# Side-chain edits in a minibinder against a LuxR-family regulator

A protein surface rich in arginine, threonine and other polar residues poses a chemical problem: it offers little hydrophobic area to bury, and a binder must compensate for the water it displaces from charged and hydrogen-bonding groups. The target here, a LuxR-family regulatory protein from Geodermatophilaceae (possibly a single domain of it), presented such a surface to a 68-residue helical minibinder. All complexes were modelled, so both structures and outcomes were predictions rather than measurements.

Target sequence: MPSPPSTTPTAGVRPRSSLTGRDLEALRHLAAGRSTAAIAAAMSVSTNTVRTRIHRLQSKLDAPARDQVVPRARALGVL

Starting binder sequence: MEEEEEISLDDDELELIESRLARLSVRDARRWFRRVLRRYAGRGADAADTVKYMYRNYLRRRRRAAAA

Predicted starting complex, target first:
């Protein structure tokens, strides 16, 4: 049996709504301080798609503003 | 959870909606938006909210372009 690989990410912590893998990817970029344009390039989507995804993150994490998305995600253990 | 609830739009769906909106006149986009909203009605509130958000942002972009 392989070592308890860090392959068991935070399985027990879930925000109010299901976050997709793409949502988590965008969250990581936001936590790294990347701009919307940089996130769009990294995820191979349009900047409008990134904005839409951030809007959904606000809703799913109950964050009142974009600036609160990362703090809220950290408080919930998603990051 | 079989509450047939929150099925979020994936990236392919988001890009398709953006691409389609970009090609439509404002009047045609309104008509198309209503069809898309109806199409996603069974996927839950998150999908519906997402489509509404994309449409509102589309309208804002069109108004800015028209004012320029």
């Amino acid at each position: 049996m392989p070592s308890p690989p860090s392959t068991t990410p935070t399985a027990g912590v879930r925000p109010r709504s299901s976050l997709t893998g793409r949502d988590l990817e965008a969250l990581r970029h936001l936590a790294a301080g990347r701009s919307t344009a940089a996130i769009a390039a990294a995820m191979s989507v349009s900047t409008n798609t990134v904005r839409t995804r951030i809007h959904r993150l606000q809703s799913k994490l109950d964050a009142p503003a974009r600036d609160q998305v990362v703090p809220r995600a950290r408080a919930l253990g998603v990051l | 959870m079989e509450e047939e609830e929150e099925i979020s739009l994936d990236d392919d769906e988001l890009e398709l909606i953006e691409s389609r909106l970009a090609r439509l006149s404002v009047r045609d986009a309104r008509r198309w938006f209503r069809r898309v909203l109806r199409r996603y009605a069974g996927r839950g509130a998150d999908a519906a909210d997402t489509v509404k958000y994309m449409y509102r942002n589309y309208l804002r972009r069109r108004r800015r372009a028209a004012a320029a």

Each mutant was made by editing the reference, meaning the best binder up to that point, and was compared with it.

## Helix 4 and the loop before helix 2

Changing binder arginine 56 to methionine was predicted to be neutral, and the starting design remained the reference. Neither side chain at this helix 4 position made a lasting contact with the target, consistent with the lack of effect. Nearby, binder Thr50 gained a hydrogen bond to the target's own Arg56, while binder Asp49 lost its bond to target His55.

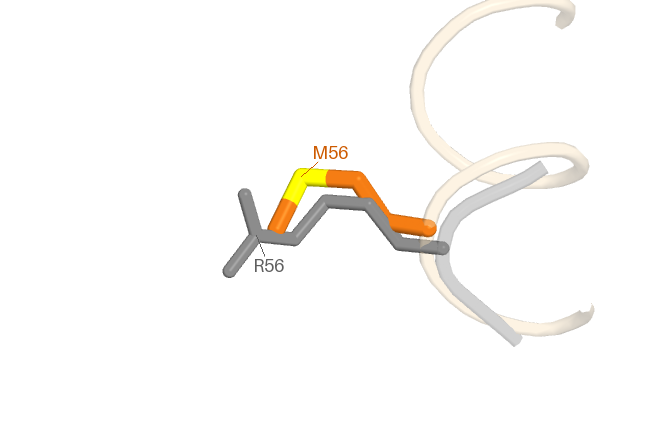
Binder arginine 56 to methionine is shown with the old side chain gray and the new one orange; target residues, blue in close-ups, are too distant to appear here. Only one of the repeated predictions is pictured each time, with dashes for its possible hydrogen bonds; the text counts only contacts that most of the models share.

The edit of serine 8 to glutamate was predicted to be beneficial and was carried forward. In the loop before helix 2, binder Ser8 had hydrogen-bonded to target Arg56 and Lys60. Glu8 formed salt bridges with these residues and packed against the arginine. Pairing a carboxylate with this basic patch apparently outweighed both its proximity to the negatively charged target Asp23 and the loss of a salt bridge from binder Asp46 to target Arg56.

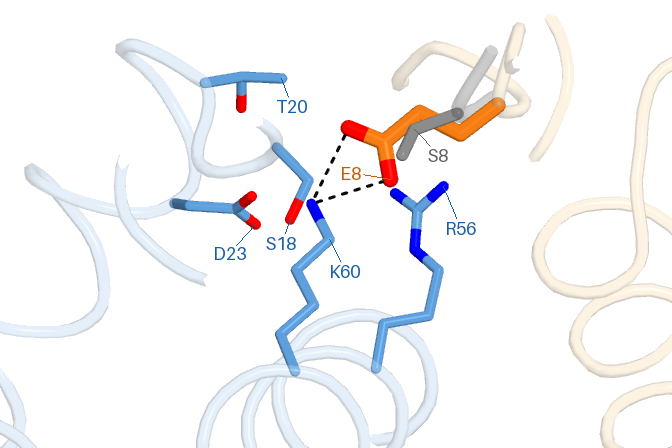
Binder serine 8 to glutamate is shown with target Asp23, Arg56 and Lys60.

A mutant combining methionine 54 to leucine with arginine 56 to leucine was predicted to be deleterious. Binder Leu54 rested against target Thr52 as methionine had, and binder position 56 still made no steady contact. Branched leucine may have fitted less well than flexible methionine, but the contacts did not explain the decline.

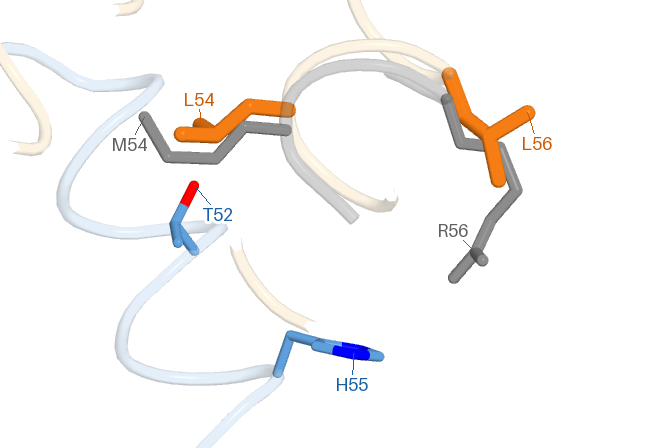
Binder methionine 54 to leucine and arginine 56 to leucine are shown with target Thr52 and His55.

## Helix 1

Changing isoleucine 7 to arginine was predicted to be beneficial, and this mutant became the reference. Neither residue engaged the target persistently, so direct contacts offered no explanation. An indirect effect on helix 1 or on the adjoining binder loop was possible.

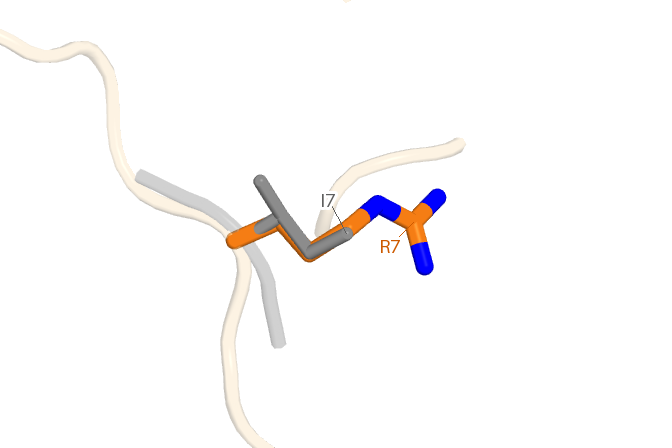
Binder isoleucine 7 to arginine is shown, with no target residue near enough to be drawn.

## The contact faces of helices 2 and 4

Together, glutamate 8 to lysine, glutamate 15 to aspartate and arginine 56 to glutamine were predicted to be strongly deleterious. The mutant could not be placed reliably on the target. Binder Lys8 reversed the charge that had paired with target Arg56 and Lys60, and Asp15 may have been too short to keep the hydrogen bonds to target Ser46 and Thr49. Binder Arg56 had only grazed target His55, making its replacement a less likely cause, although the effects were not separated.

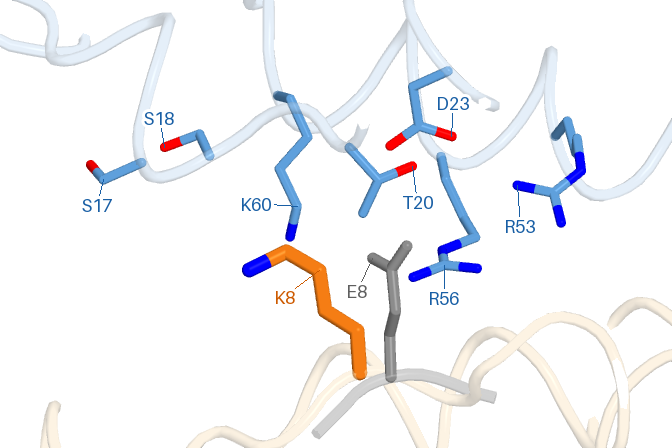
Binder glutamate 8 to lysine is shown with target Asp23, Arg53, Arg56 and Lys60.

A strongly deleterious outcome was predicted for aspartate 49 to leucine, methionine 54 to leucine and asparagine 57 to glycine in combination. No dependable binding geometry emerged. In the reference, binder Asp49 had hydrogen-bonded to target His55, binder Met54 had lain against target Thr52, and binder Asn57 had brushed target Asn48 and Arg51. A leucine side chain cannot hydrogen-bond and glycine tends to destabilize helices, so several edits could have contributed.

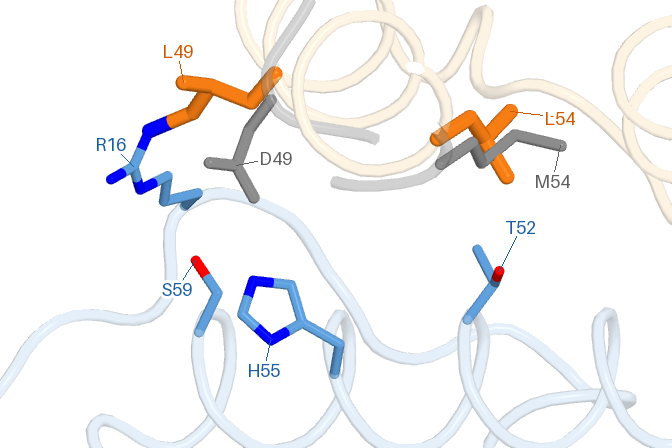
Binder methionine 54 to leucine and aspartate 49 to leucine are shown with target Arg16, Thr52, His55 and Ser59.

The mutant carrying glutamate 18 to aspartate, lysine 52 to tyrosine and tyrosine 53 to tryptophan was predicted to be beneficial, and all three edits were retained. Binder Trp53 kept the tyrosine's packing against target Thr52 and His55, extended it to target Arg51 and added a hydrogen bond to the histidine. Binder Asp18 still touched target Asn48, while binder position 52 remained without a steady partner. The broader indole ring, with its hydrogen-bond donor, was a plausible contributor, but no mutant isolated it.

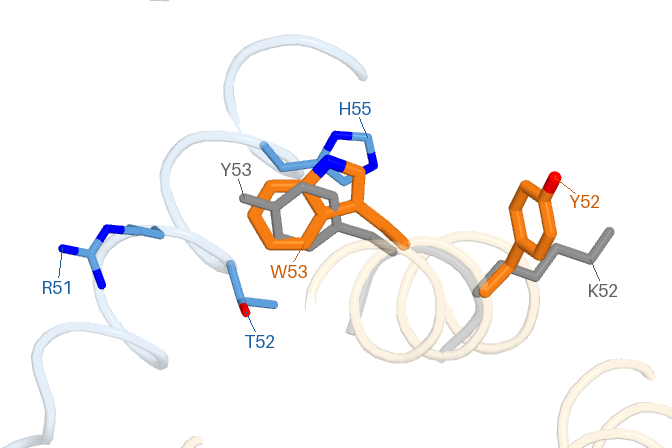
Binder tyrosine 53 to tryptophan and lysine 52 to tyrosine are shown with target Arg51, Thr52 and His55.

Pairing aspartate 11 to glutamine with methionine 54 to phenylalanine was predicted to be strongly deleterious. The binder's position on the target became uncertain. Binder Asp11 had formed salt bridges with target Arg22 and Arg53 while touching target Val45, and neutral glutamine could not supply that charge pairing. A rigid phenyl ring may also have been a poor substitute for methionine against target Thr52.

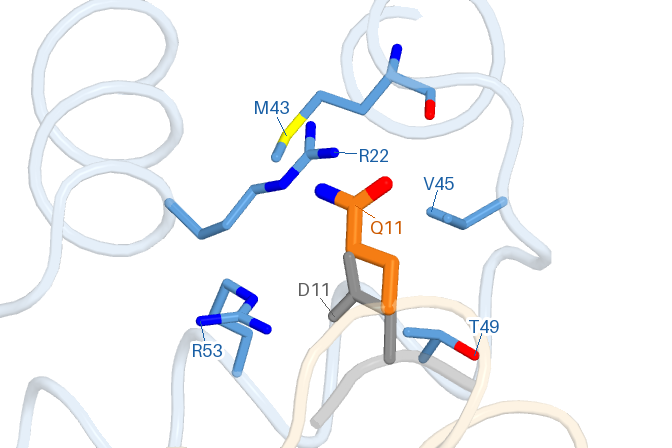
Binder aspartate 11 to glutamine is shown with target Arg22, Val45 and Arg53.

The single edit of leucine 14 to methionine was predicted to be strongly deleterious. Binder Leu14, on helix 2, had packed against target Thr49 and Thr52, whose methyl groups offer small nonpolar surfaces. Met14 kept these contacts and also reached target Arg53. The contacts therefore did not account for the large decline, and touching more of the target was no guarantee of improvement.

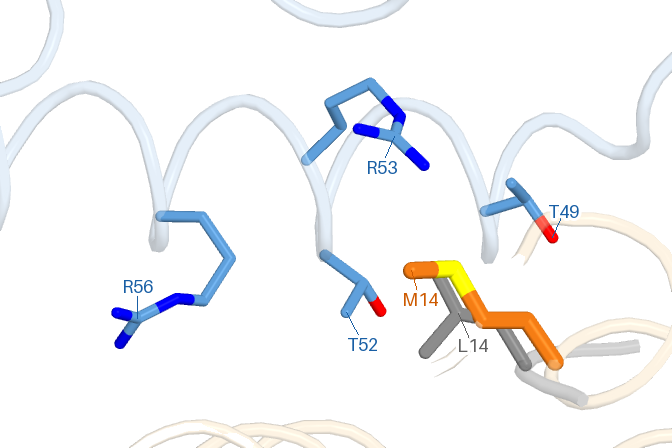
Binder leucine 14 to methionine is shown with target Thr49, Thr52, Arg53 and Arg56.

## The target's basic patches and neighbouring threonines

Changing glutamate 8 to asparagine was predicted to be strongly deleterious. Binder Asn8 still lay against target Arg56, but the salt bridges to target Arg56 and Lys60 were gone. Removing the like-charge approach to target Asp23 evidently did not compensate. Together with the earlier gain over serine, this suggested that the position benefited from glutamate's charge and reach, beyond mere polarity.

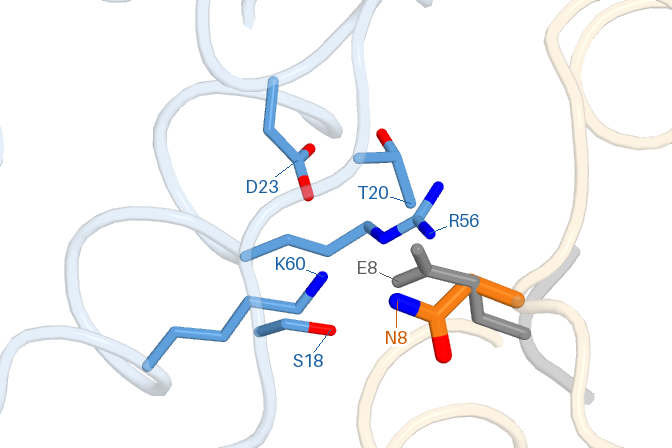
Binder glutamate 8 to asparagine is shown with target Asp23, Arg56 and Lys60.

For glutamate 8 to tyrosine, aspartate 46 to serine and arginine 61 to valine, the joint effect was predicted to be strongly deleterious. Modelling gave no trustworthy arrangement of the complex. In the reference, binder Asp46 had regained its salt bridge to target Arg56, so the edits at positions 8 and 46 both removed acidic partners of that arginine. This probably mattered more than losing the marginal contact of binder Arg61 with target Asn48.

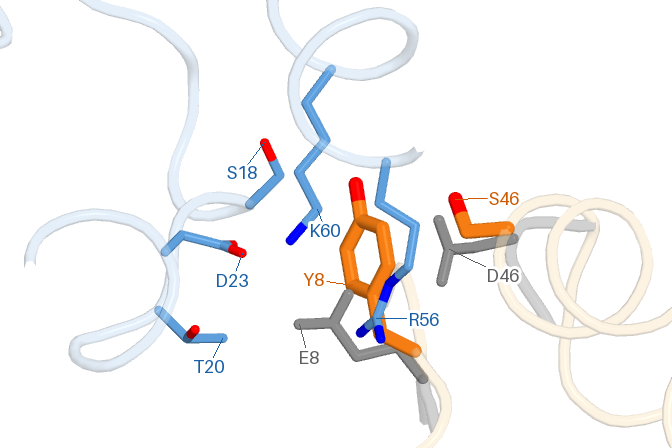
Binder glutamate 8 to tyrosine and aspartate 46 to serine are shown with target Asp23, Arg56 and Lys60, the mutant being superimposed on the reference pose.

Leucine 14 to glutamine, made with aspartate 49 to serine, was predicted to be strongly deleterious. The mutant's placement was too uncertain for contacts to be assigned. Glutamine introduced a polar amide where leucine had covered target Thr49 and Thr52, and serine may have been too short to preserve the hydrogen bond to target His55. Either edit could have been responsible.

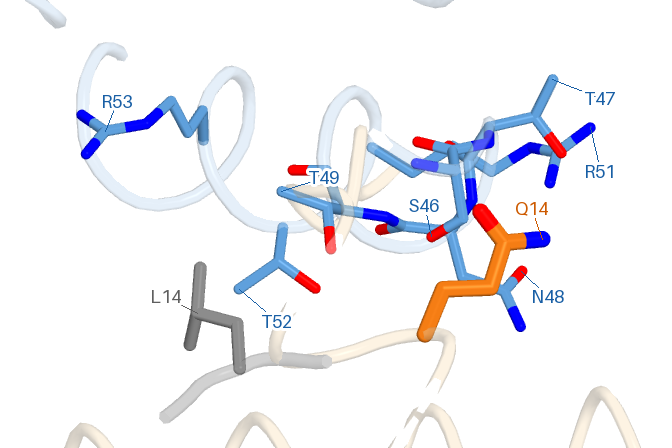
Binder leucine 14 to glutamine is shown with target Thr49, Thr52 and Arg53, the mutant being superimposed on the reference pose.

The combination of glutamate 6 to methionine and threonine 50 to valine was predicted to be deleterious. Binder position 6 had no stable target contact before or after, and binder Val50 packed against target Arg56 as threonine had. The unchanged contacts left the cause open, although replacing a hydroxyl with a methyl group beside a charged arginine may have been unfavourable.

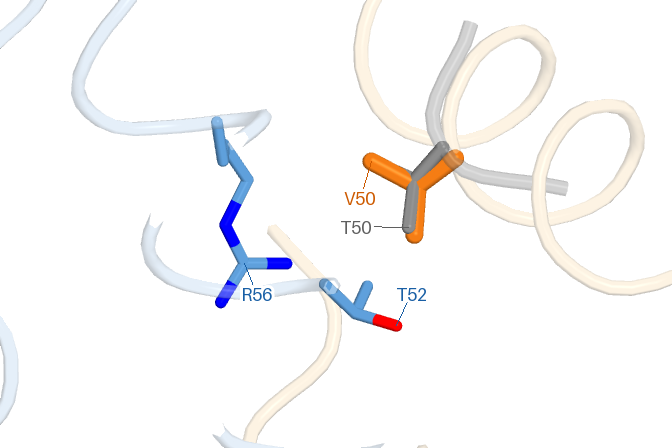
Binder threonine 50 to valine is shown with target Thr52 and Arg56.

A mutant with glutamate 8 to proline, glutamate 15 to lysine and arginine 61 to glutamine was predicted to be strongly deleterious. Binder Pro8 touched target Thr20 and Arg56 but could form no salt bridges, and the backbone of binder Leu9 lost its hydrogen bond to that arginine, perhaps because proline constrained the loop. Binder Lys15 kept none of the glutamate's hydrogen bonds to target Ser46 and Thr49. A new hydrogen bond from binder Gln61 to target Asn48 and a salt bridge from binder Asp46 to target Lys60 apparently could not offset these losses.

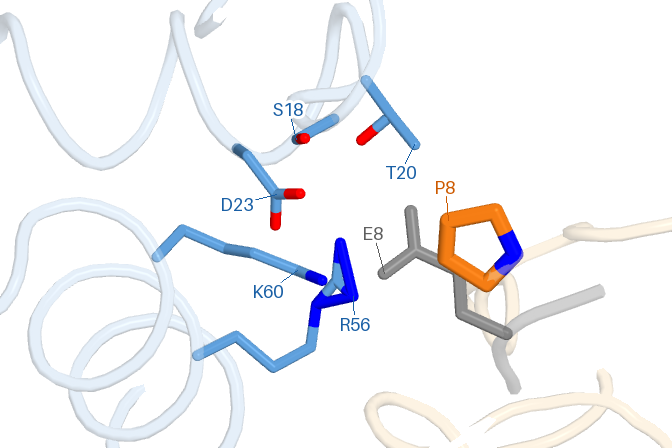
Binder glutamate 8 to proline is shown with target Thr20, Arg56 and Lys60.

On its own, aspartate 11 to tyrosine was predicted to be strongly deleterious. The salt bridges to target Arg22 and Arg53 disappeared, and the binder adopted a different pose. Its Tyr11 now lay against target Asn48 and Arg51 and made a backbone hydrogen bond to target Thr52. The rearrangement suggested that the compact carboxylate had helped to position helix 2 in a way that a bulky, neutral ring could not.

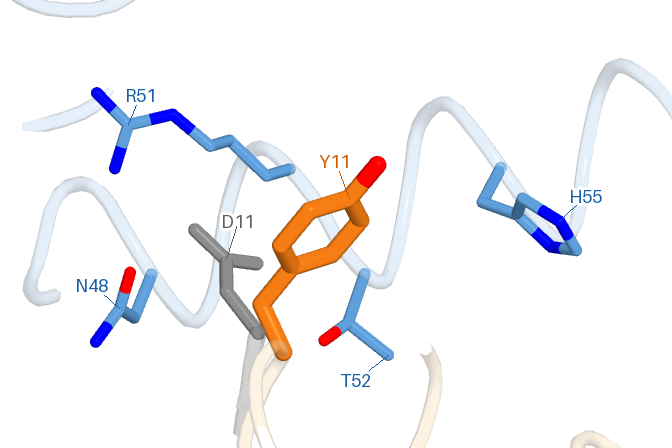
Binder aspartate 11 to tyrosine is shown with target Asn48, Arg51, Thr52 and His55, the earlier binder being superimposed on the new pose.

Phenylalanine 33 to tyrosine together with threonine 50 to aspartate was predicted to be beneficial, and both edits entered the reference. Binder Asp50 formed salt bridges with target Arg16 and Arg56, where threonine had only packed against the latter. The binder shifted: its Glu15 gained packing against target Ser46, its Met54 gained packing and a backbone hydrogen bond with target Asn48, and its Leu14 lost contact with target Thr52. Better charge pairing was a reasonable explanation. However, an indirect contribution from binder position 33 on helix 3, which made no steady target contact with either side chain, could not be excluded.

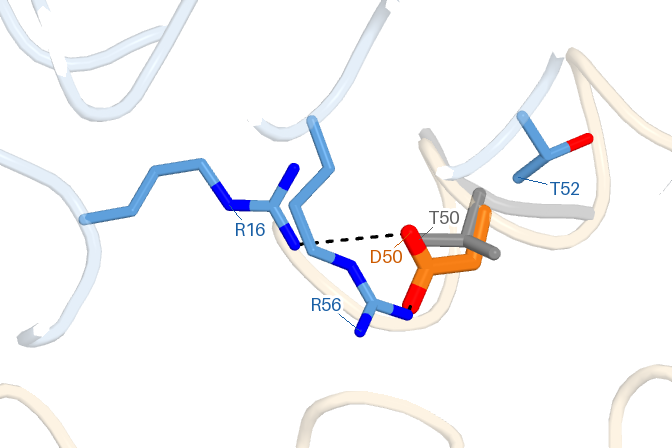
Binder threonine 50 to aspartate is shown with target Arg16, Thr52 and Arg56, the earlier binder being superimposed on the new pose.

Combining leucine 14 to methionine with aspartate 28 to glutamate was predicted to be beneficial, and the pair was kept. Binder Met14 touched target Thr49 and recovered the contact with target Thr52, while binder position 28 on helix 3 had no lasting target contact in either form. Because the same methionine edit had been strongly deleterious in the earlier prediction, its value appeared to depend on context. The shifted pose may have suited a longer side chain, or binder Glu28 may have contributed indirectly.

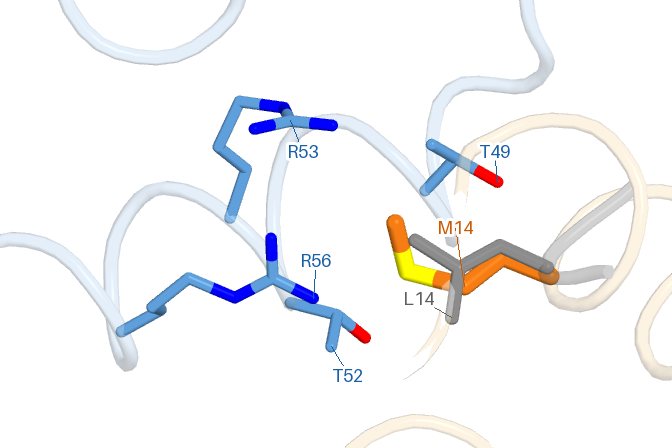
Binder leucine 14 to methionine is shown beside target Thr49, Thr52, Arg53 and Arg56.

## The interface as a whole

This last mutant was the best design overall and was predicted to be far better than the starting binder, with a confidently modelled interface. It carried the new residues Arg7, Glu8, Met14, Asp18, Glu28, Tyr33, Asp50, Tyr52 and Trp53.

Final binder sequence: MEEEEERELDDDEMELIDSRLARLSVREARRWYRRVLRRYAGRGADAADDVYWMYRNYLRRRRRAAAA

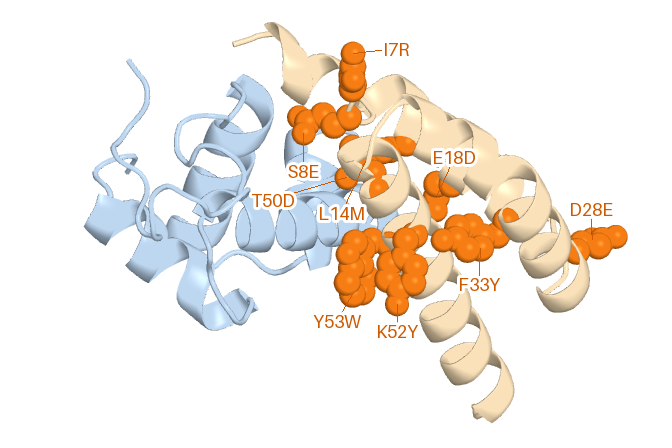
The final complex is shown with the target pale blue, the binder pale orange and the side chains that differ from the start as orange spheres.

Above all, the predictions favoured carboxylates facing the target's basic residues: binder Glu8 against target Arg56 and Lys60, and binder Asp11 against target Arg22 and Arg53. Single edits supported both, whereas the support for binder Asp50, also paired with target Arg56, came from a combined mutant. The favoured design also kept hydrogen bonds from the backbone of binder Leu9 to target Arg56 and from binder Glu15 to target Ser46 and Thr49. Binder Asp18 and Asn57 supplied further hydrogen bonds around target Asn48.

Between these polar contacts, the predictions favoured nonpolar cover for target Thr49, Thr52 and His55. This came from binder Trp53, Met54 and position 14, where the preference for leucine or methionine depended on the rest of the design. Every mutant that replaced binder Glu15, Asp49 or Met54 fared worse, although each carried other edits too. What the predictions most clearly disfavoured was removing the negative charge at binder position 8 or 11, even when the replacement still touched the target.